The starting design is a nanobody (VHH) directed at a probable nicotinate-nucleotide adenylyltransferase from Fusobacteriaceae.

Target sequence: MERIGVYGGSFNPVHTGHVNIIKYVLENMKLDRLIVIPVGCPSHKDNLLLNGNKRIKLLEVACKDIDKVTISDIEIKNKGVSHTYDTLLNLKKKYKDAIFYEIIGEDSADYLHEWKDYEKMVKECKFVVLKRNGYAYRAEHENIIVLESPLYRYSSTEIRERLKKGLDITGMVPRKVHEIIIKEKLYR

Starting nanobody: EVQLVESGGGLVQAGGSLRLFCAASGFTDNDYIVAWLRQAPGKRREWVAMIGPKGSTKYADSVKDRFTISRDNAKNTVSLQMNSLKPEDTAIYFCAARDNSRRGSLDDLEHWGQGTQVTVSS

Computed backbone of the complex, before any changes:
């Protein structure tokens, strides 16, 4: 039975913190595959949100040397807002006989019990909560796994703001991602 | 389409109170998280308070016990009651939201308001 992680987000842009989390979860959850899923439909007209194909390109470059990573456009192809449960159902059709591990941050975990699909999802996948030191979180279901995560102090919002101001972002994104951002003048 | 509109900003003396409102429209149901963030001049944007669809709340340490976030689903509004205001609370305050059952974090908020100015004079 294949152990498949699912890691979603805007990745606008992908940064060094995201890459470190991907490596950490692959090793510490002993995953056979990690599917990275950038969100698709922007809900507001935000001039700073790259189209999905560009975000896929940056993710592919960022993860080029990481084994067991699949970058999926499943939510980008969707014309509407994709919800986690609907994406999970579609992944289960493609990857039969797999155990899915949904990777979420500690702030999302605080509201997990308030998800309208929570009772269905917690029976159909495991959740991996990335918990920072000093954050108080108590898992209340056997399918919720708490994983202590090294602190990664990177923010896509900060990166976009620095690029708009012409400030340096060296070290905040993988080198190859940085080169593409500069060459194609992204987030300017 | 989803829209968030802030209101209630203004000038207030230190020690005073102000209530901000965020009117949300275009969500198909009430299953969304709302956050207030703020950005002071020359500083990075920081989260202030967050409220889930069923009313669970969380606050930044800097505003805990002074600010109260609340939600009125009948009016599709979220409010931020700000008491004991200090000059360092001066900032543009943003309302932001995302679907609760969608992946992400505060860094991945999908819907943003235009912001409302709060100025606290000494």
């Amino acid at each position: 039975m294949e152990r498949i992680g699912v890691y979603g987000g805007s990745f606008n842009p992908v940064h060094t913190g995201h890459v470190n989390i991907i490596k950490y979860v692959l090793e510490n959850m002993k995953l056979d595959r990690l599917i990275v899923i950038p969100v698709g439909c922007p809900s507001h007209k935000d001039n700073l949100l790259l189209n999905g194909n560009k975000r896929i390109k940056l993710l592919e470059v960022a993860c080029k040397d990481i084994d067991k990573v699949t970058i999926s456009d499943i939510e980008i192809k969707n014309k509407g807002v994709s919800h986690t449960y609907d994406t999970l159902l579609n992944l289960k059709k493609k990857y039969k006989d797999a155990i899915f591990y949904e990777i979420i941050g500690e702030d999302s975990a605080d509201y997990l019990h308030e998800w309208k699909d929570y009772e269905k999802m917690v029976k159909e996948c495991k959740f991996v909560v990335l918990k920072r030191n000093g954050y108080a979180y108590r898992a209340e279901h056997e399918n919720i796994i708490v994983l202590e995560s090294p602190l990664y102090r990177y923010s896509s919002t900060e990166i976009r703001e620095r690029l708009k101001k012409g400030l340096d972002i060296t070290g905040m994104v993988p080198r190859k991602v940085h080169e593409i951002i500069i060459k194609e003048k992204l987030y300017r | 389409e989803v829209q968030l509109v802030e209101s209630g900003g203004g000038l207030v003396q230190a020690g005073g109170s102000l209530r901000l409102f965020c009117a949300a429209s275009g969500f198909t149901d009430n299953d969304y998280i709302v956050a207030w963030l703020r950005q002071a001049p020359g500083k990075r944007r920081e989260w202030v308070a967050m409220i889930g669809p069923k009313g669970s709340t969380k606050y930044a340490d800097s505003v805990k016990d002074r600010f109260t976030i609340s939600r009125d689903n009948a009016k599709n509004t979220v409010s931020l009651q700000m008491n004991s205001l200090k000059p360092e609370d001066t900032a543009i305050y943003f309302c932001a939201a995302r679907d609760n059952s969608r992946r992400g974090s505060l860094d991945d908020l999908e819907h943003w308001g235009q912001g409302t100015q709060v100025t606290v004079s000494s």

Every pose and effect here comes from a structure prediction model and its interface score, with no confirmation by experiment. Residues are numbered sequentially along each chain, not by an antibody scheme.

The nanobody's third binding loop, CDR3, has the broadest footprint, with its R103 lying against target G8 and forming salt bridges to target E75 and E102. CDR1 and CDR2 cover target Y111, E114 and K116.

## Variant 1

Problem: What do S56A in CDR2 and R98A in CDR3 do together?

Solution: The variant ranks about level with the start. A56 gives up serine's side-chain hydrogen bond to target E114, but keeps the backbone one and rests on target Y111. A98 loses arginine's hydrogen bond to target S108. Neither lost bond seems essential.

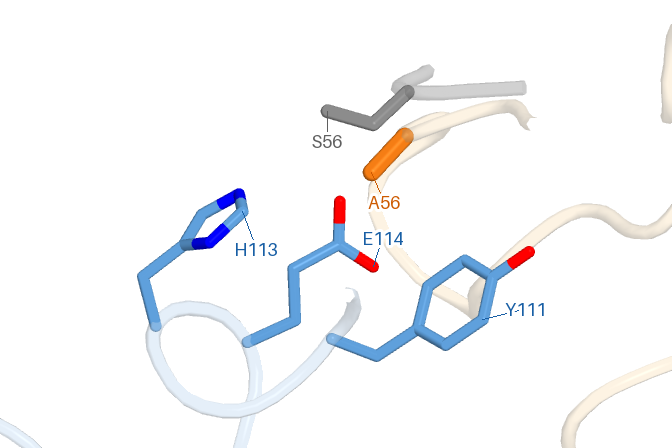
S56A near target Y111, H113 and E114, with the old side chain gray, the new one orange and target residues blue. In every panel, a dashed line is a polar contact in that particular model; the text counts only contacts that most of the models share.

## Variant 2

Problem: How does G55T in CDR2 fare alongside N100R in CDR3?

Solution: The pair is predicted to be harmless, without being helpful. T55 gains a backbone hydrogen bond to target E114, which glycine only grazed. The longer R100 reaches target K116 but drops asparagine's backbone bond to target W115, so gains and losses may cancel.

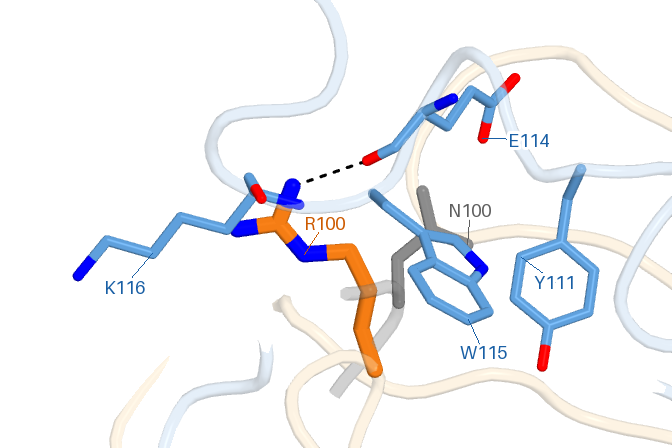
N100R beside target Y111, E114, W115 and K116.

## Variant 3

Problem: What follows from R103K in CDR3?

Solution: The ranking hardly moves. Lysine keeps the salt bridge to target E102 and touches target W115, but loses the bridge to target E75. Its long, positively charged side chain apparently suits this acidic site well enough.

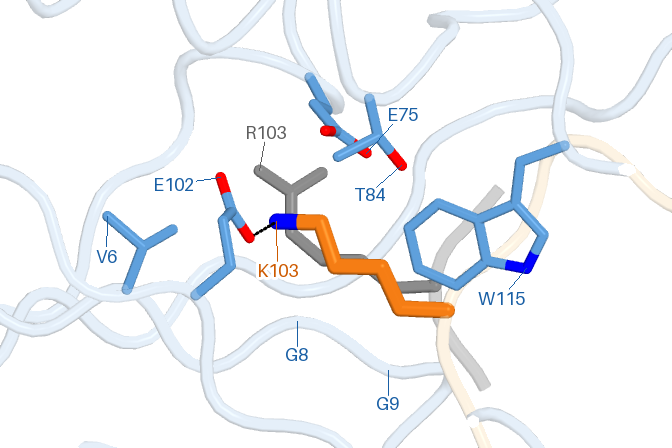
R103K among target G8, E75, T84, E102 and W115.

## Variant 4

Problem: Does removing a CDR2 charge with K58M matter?

Solution: By the score, very little. Lysine's salt bridge to target D110 and hydrogen bond to target Y135 give way to methionine packing against target E106, D107, D110 and Y135. The broader contact may offset the lost polar bonds.

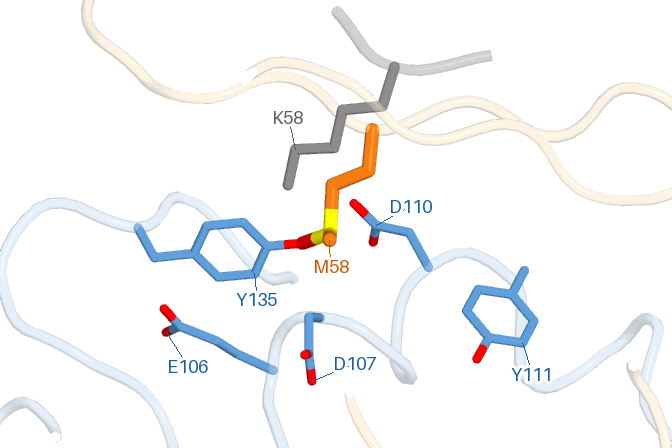
K58M with target E106, D107, D110 and Y135.

## Variant 5

Problem: What happens when CDR3 takes both D107E and E110D?

Solution: The variant ties roughly with the running best. The longer binder E107 trades hydrogen bonds with target T157 for ones with target H15 and H18. Binder position 110 only skims the target with either acid.

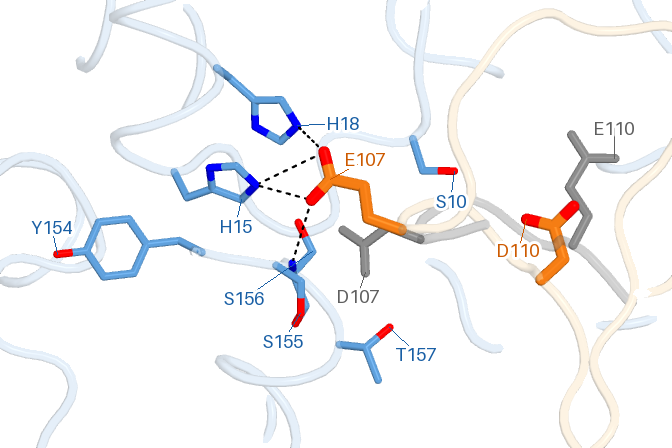
D107E and E110D with target S10, H15, H18, S156 and T157.

## Variant 6

Problem: How does R98S in CDR3 affect the design?

Solution: It is expected neither to help nor to hurt. The short serine loses the hydrogen bond to target S108 and finds no lasting partner. As with alanine earlier, the arginine looks dispensable.

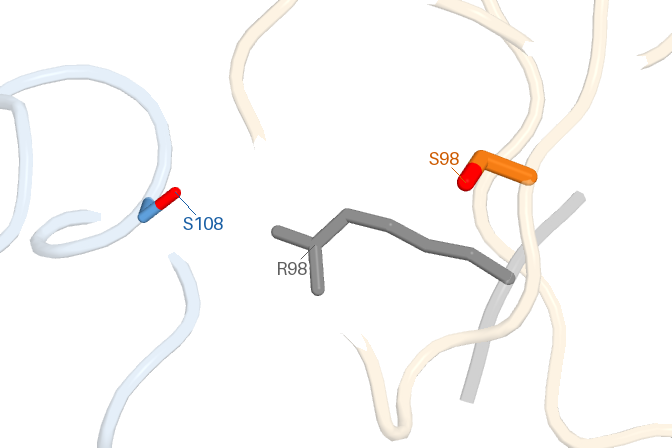
R98S near target S108.

## Variant 7

Problem: What comes of pairing K54Y in CDR2 with D108H in CDR3?

Solution: This is a poorer predicted binder. Binder K54 sits against target E114 in the running best, and binder D108 against target S10. The variant cannot be placed reliably, so its contacts offer no explanation, and neither swap can be blamed alone.

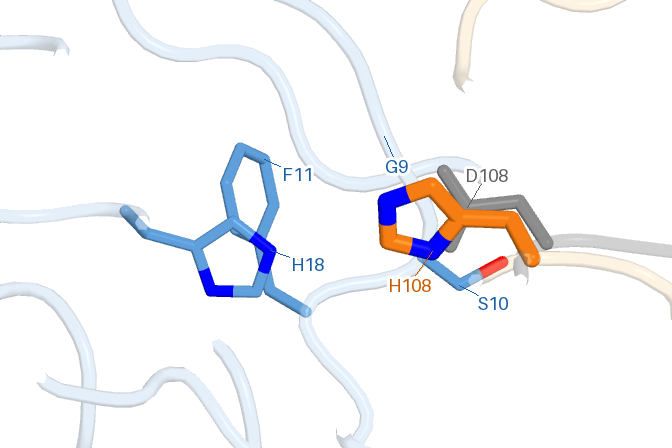
D108H with target G9, S10, F11 and H18.

## Variant 8

Problem: How does CDR3 respond to the added bulk of G104R?

Solution: The swap is predicted to be harmless. Arginine keeps glycine's backbone bond to target S108, lies against target G8 and I104, and forms a salt bridge with target E102. There seems to be room here, but filling it brings no advantage.

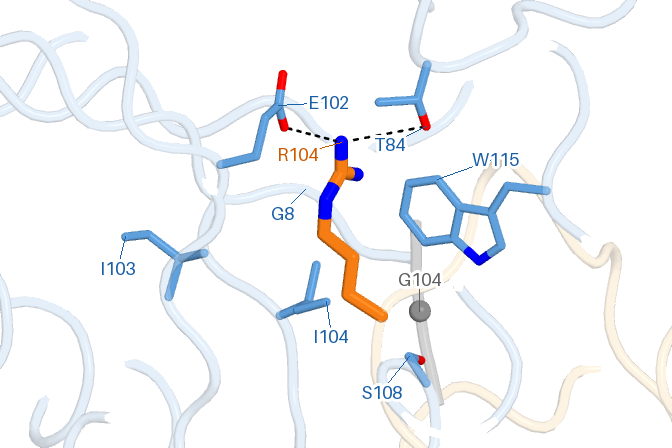
G104R among target G8, E102, I104 and S108.

## Variant 9

Problem: What does G52S in CDR2 change?

Solution: The rank stays much the same. Serine adds packing against target Y111 and a hydrogen bond to target E114. However, binder P53, S56 and N100 each lose a contact with that glutamate, suggesting an even exchange.

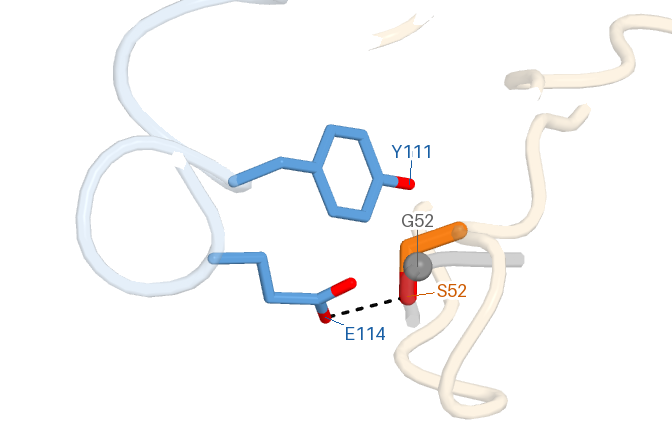
G52S beside target Y111 and E114.

## Variant 10

Problem: What is the effect of neutralizing a CDR3 acid with D107N?

Solution: The variant is comparable by the score. Asparagine loses aspartate's hydrogen bonds to target S156 and T157 and merely brushes the surface, so this patch probably contributes little. The start remains the running best.

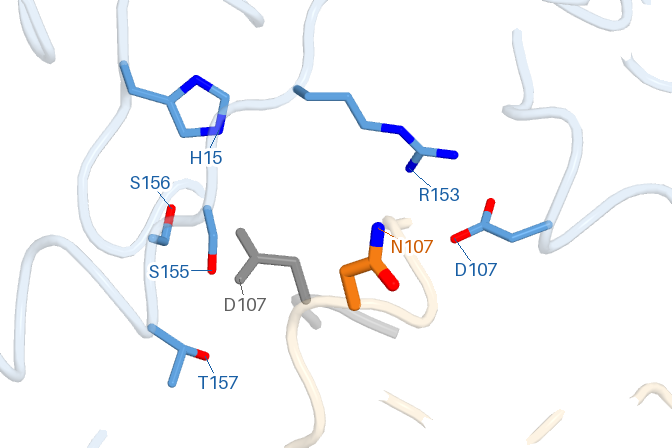
D107N near target S155, S156 and T157.

## Variant 11

Problem: Where does I33V in CDR1 place the design?

Solution: It ranks higher and becomes the running best. Valine, one carbon smaller, rests against target Y111 just as isoleucine does, while binder K58 loses its hydrogen bond to target Y135. The smaller side chain may fit the aromatic ring more comfortably, but the contacts do not explain the gain.

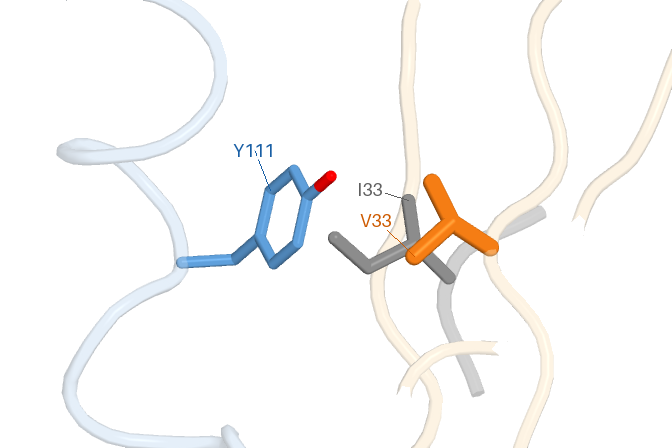
I33V next to target Y111.

## Variant 12

Problem: With V33 in place, how do S56T in CDR2 and S101D in CDR3 perform?

Solution: The pair is superior by the score, and both swaps carry forward. T56 keeps serine's hydrogen bonds to target H113 and E114 and adds packing against target Y111 and H113, plausibly through its extra methyl group. D101 exchanges contacts with target H83 and T84 for ones with target S108 and W115. The credit cannot be divided between them.

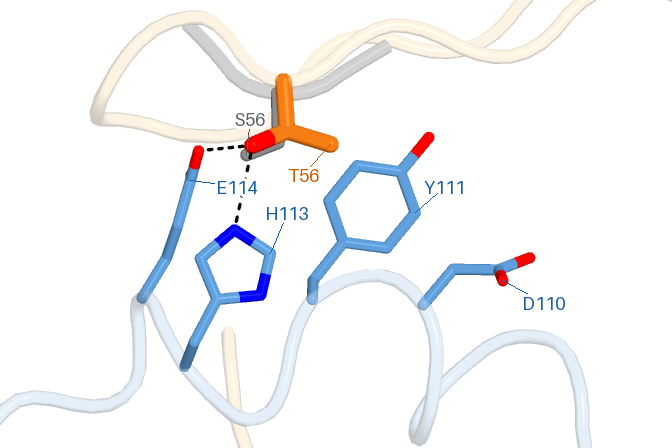
S56T with target D110, Y111, H113 and E114.

## Variant 13

Problem: What does D31N in CDR1 do?

Solution: It is predicted to be helpful and joins the running best. Asparagine settles against target K116, which aspartate scarcely reaches in the preceding design. The pose also shifts, bringing binder K58 and N100 to target Y111 and bonding the backbones of binder D101 and target T84. The benefit may therefore be spread across the interface.

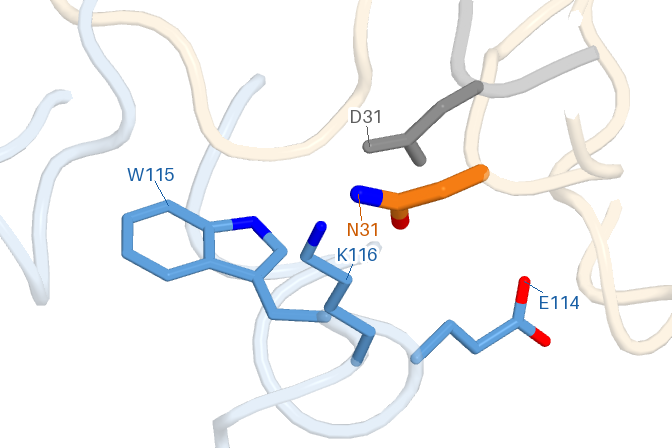
D31N near target E114, W115 and K116.

## Variant 14

Problem: How does R103P in CDR3 compare with the running best?

Solution: It ranks lower and is set aside. Proline touches target I104 and W115, but the salt bridges to target E75 and E102 vanish and the nanobody moves. Since lysine is tolerated here, the lost charge is a likely cause, though proline's rigid backbone may also matter.

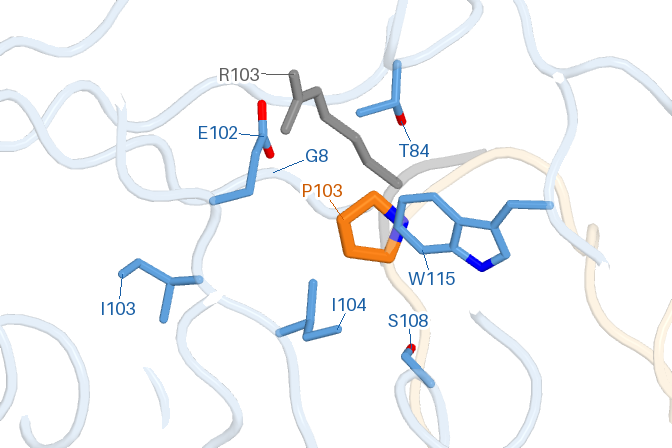
R103P among target G8, E102, I104 and W115.

## Variant 15

Problem: Does lengthening the CDR1 amide with N31Q make a difference?

Solution: Hardly any by the score, so binder N31 stays. Glutamine leans on target K116 as asparagine does, suggesting that either neutral amide fits.

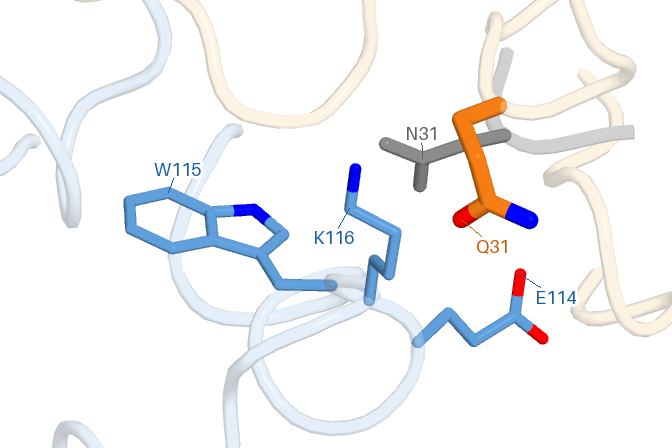
N31Q beside target E114, W115 and K116.

## Variant 16

Problem: What results from R102G in CDR3?

Solution: The variant is a far poorer predicted binder and is dropped. Arginine lies against target V39 and hydrogen-bonds to the backbone of target C41, whereas glycine makes almost no contact. The pose shifts, and binder G55, K58 and N100 lose contacts with target E114 or Y111. The missing side chain and glycine's flexibility may both unsettle the loop.

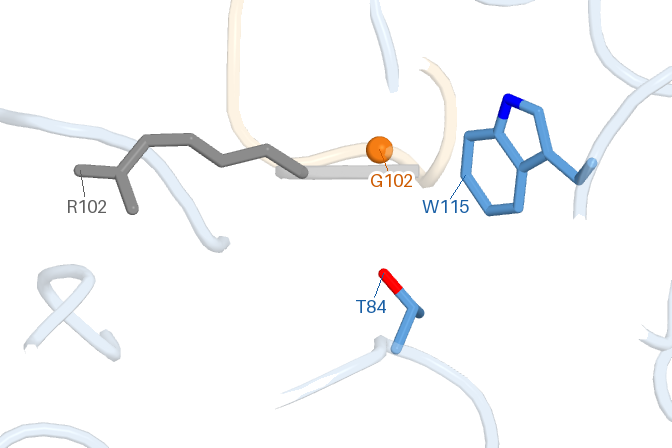
R102G near target T84 and W115, with the old binder laid onto the new pose.

## Variant 17

Problem: How does E110D in CDR3 fare as a single swap?

Solution: It ranks higher and is kept. Glutamate grazes target S43 and aspartate grazes target P42, so direct contact does not explain the gain. The effect may be indirect, as binder D99 now meets target V81 and binder R103 adds packing against target E75. The same swap gives no gain alongside D107E in the starting design, so context appears to matter.

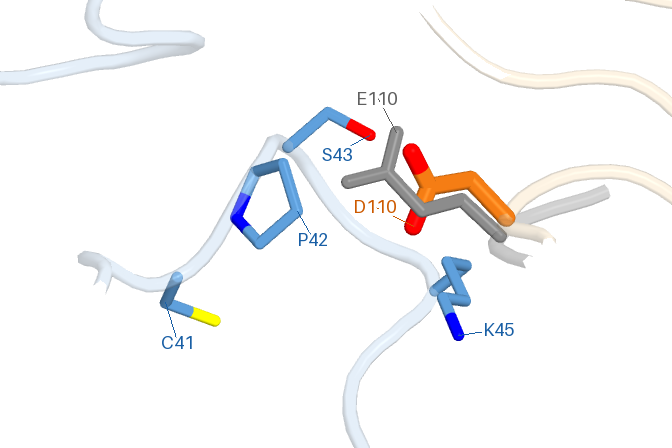
E110D near target C41, P42, S43 and K45.

## The resulting design

The overall best is variant 17, which carries D31N, I33V, S56T, S101D and E110D. It ranks far higher than the start, and its interface is predicted with confidence.

Final nanobody: EVQLVESGGGLVQAGGSLRLFCAASGFTDNNYVVAWLRQAPGKRREWVAMIGPKGTTKYADSVKDRFTISRDNAKNTVSLQMNSLKPEDTAIYFCAARDNDRRGSLDDLDHWGQGTQVTVSS

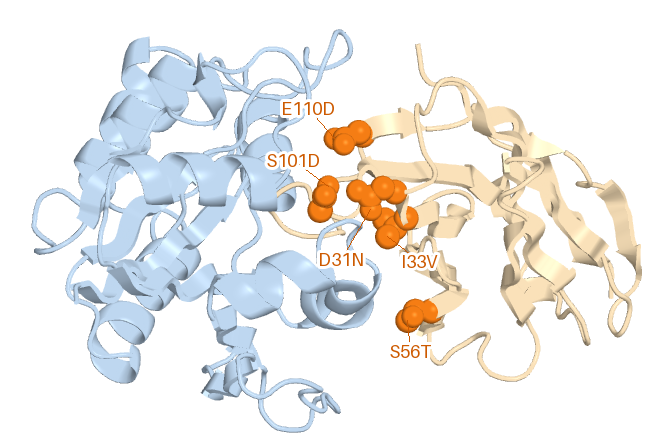
The whole final complex, with the target pale blue, the binder pale orange and side chains that differ from the start as orange spheres.

## What this target wants

The predictions favor a CDR3 anchored by binder R102, near target V81, and by a long positive side chain at binder 103, facing target E75 and E102. Around target Y111 to K116, they favor a compact hydrophobic valine at binder 33 and a neutral amide at binder 31. Binder T56 and D101 are favored as a pair, and the shorter acid at binder 110 is favored in this setting.

The swaps to avoid are R102G above all, then R103P and the combination of K54Y with D108H. Extra contacts alone, as at binder 52 and 104, do not improve predicted binding, while small changes that preserve the CDR3 anchors can.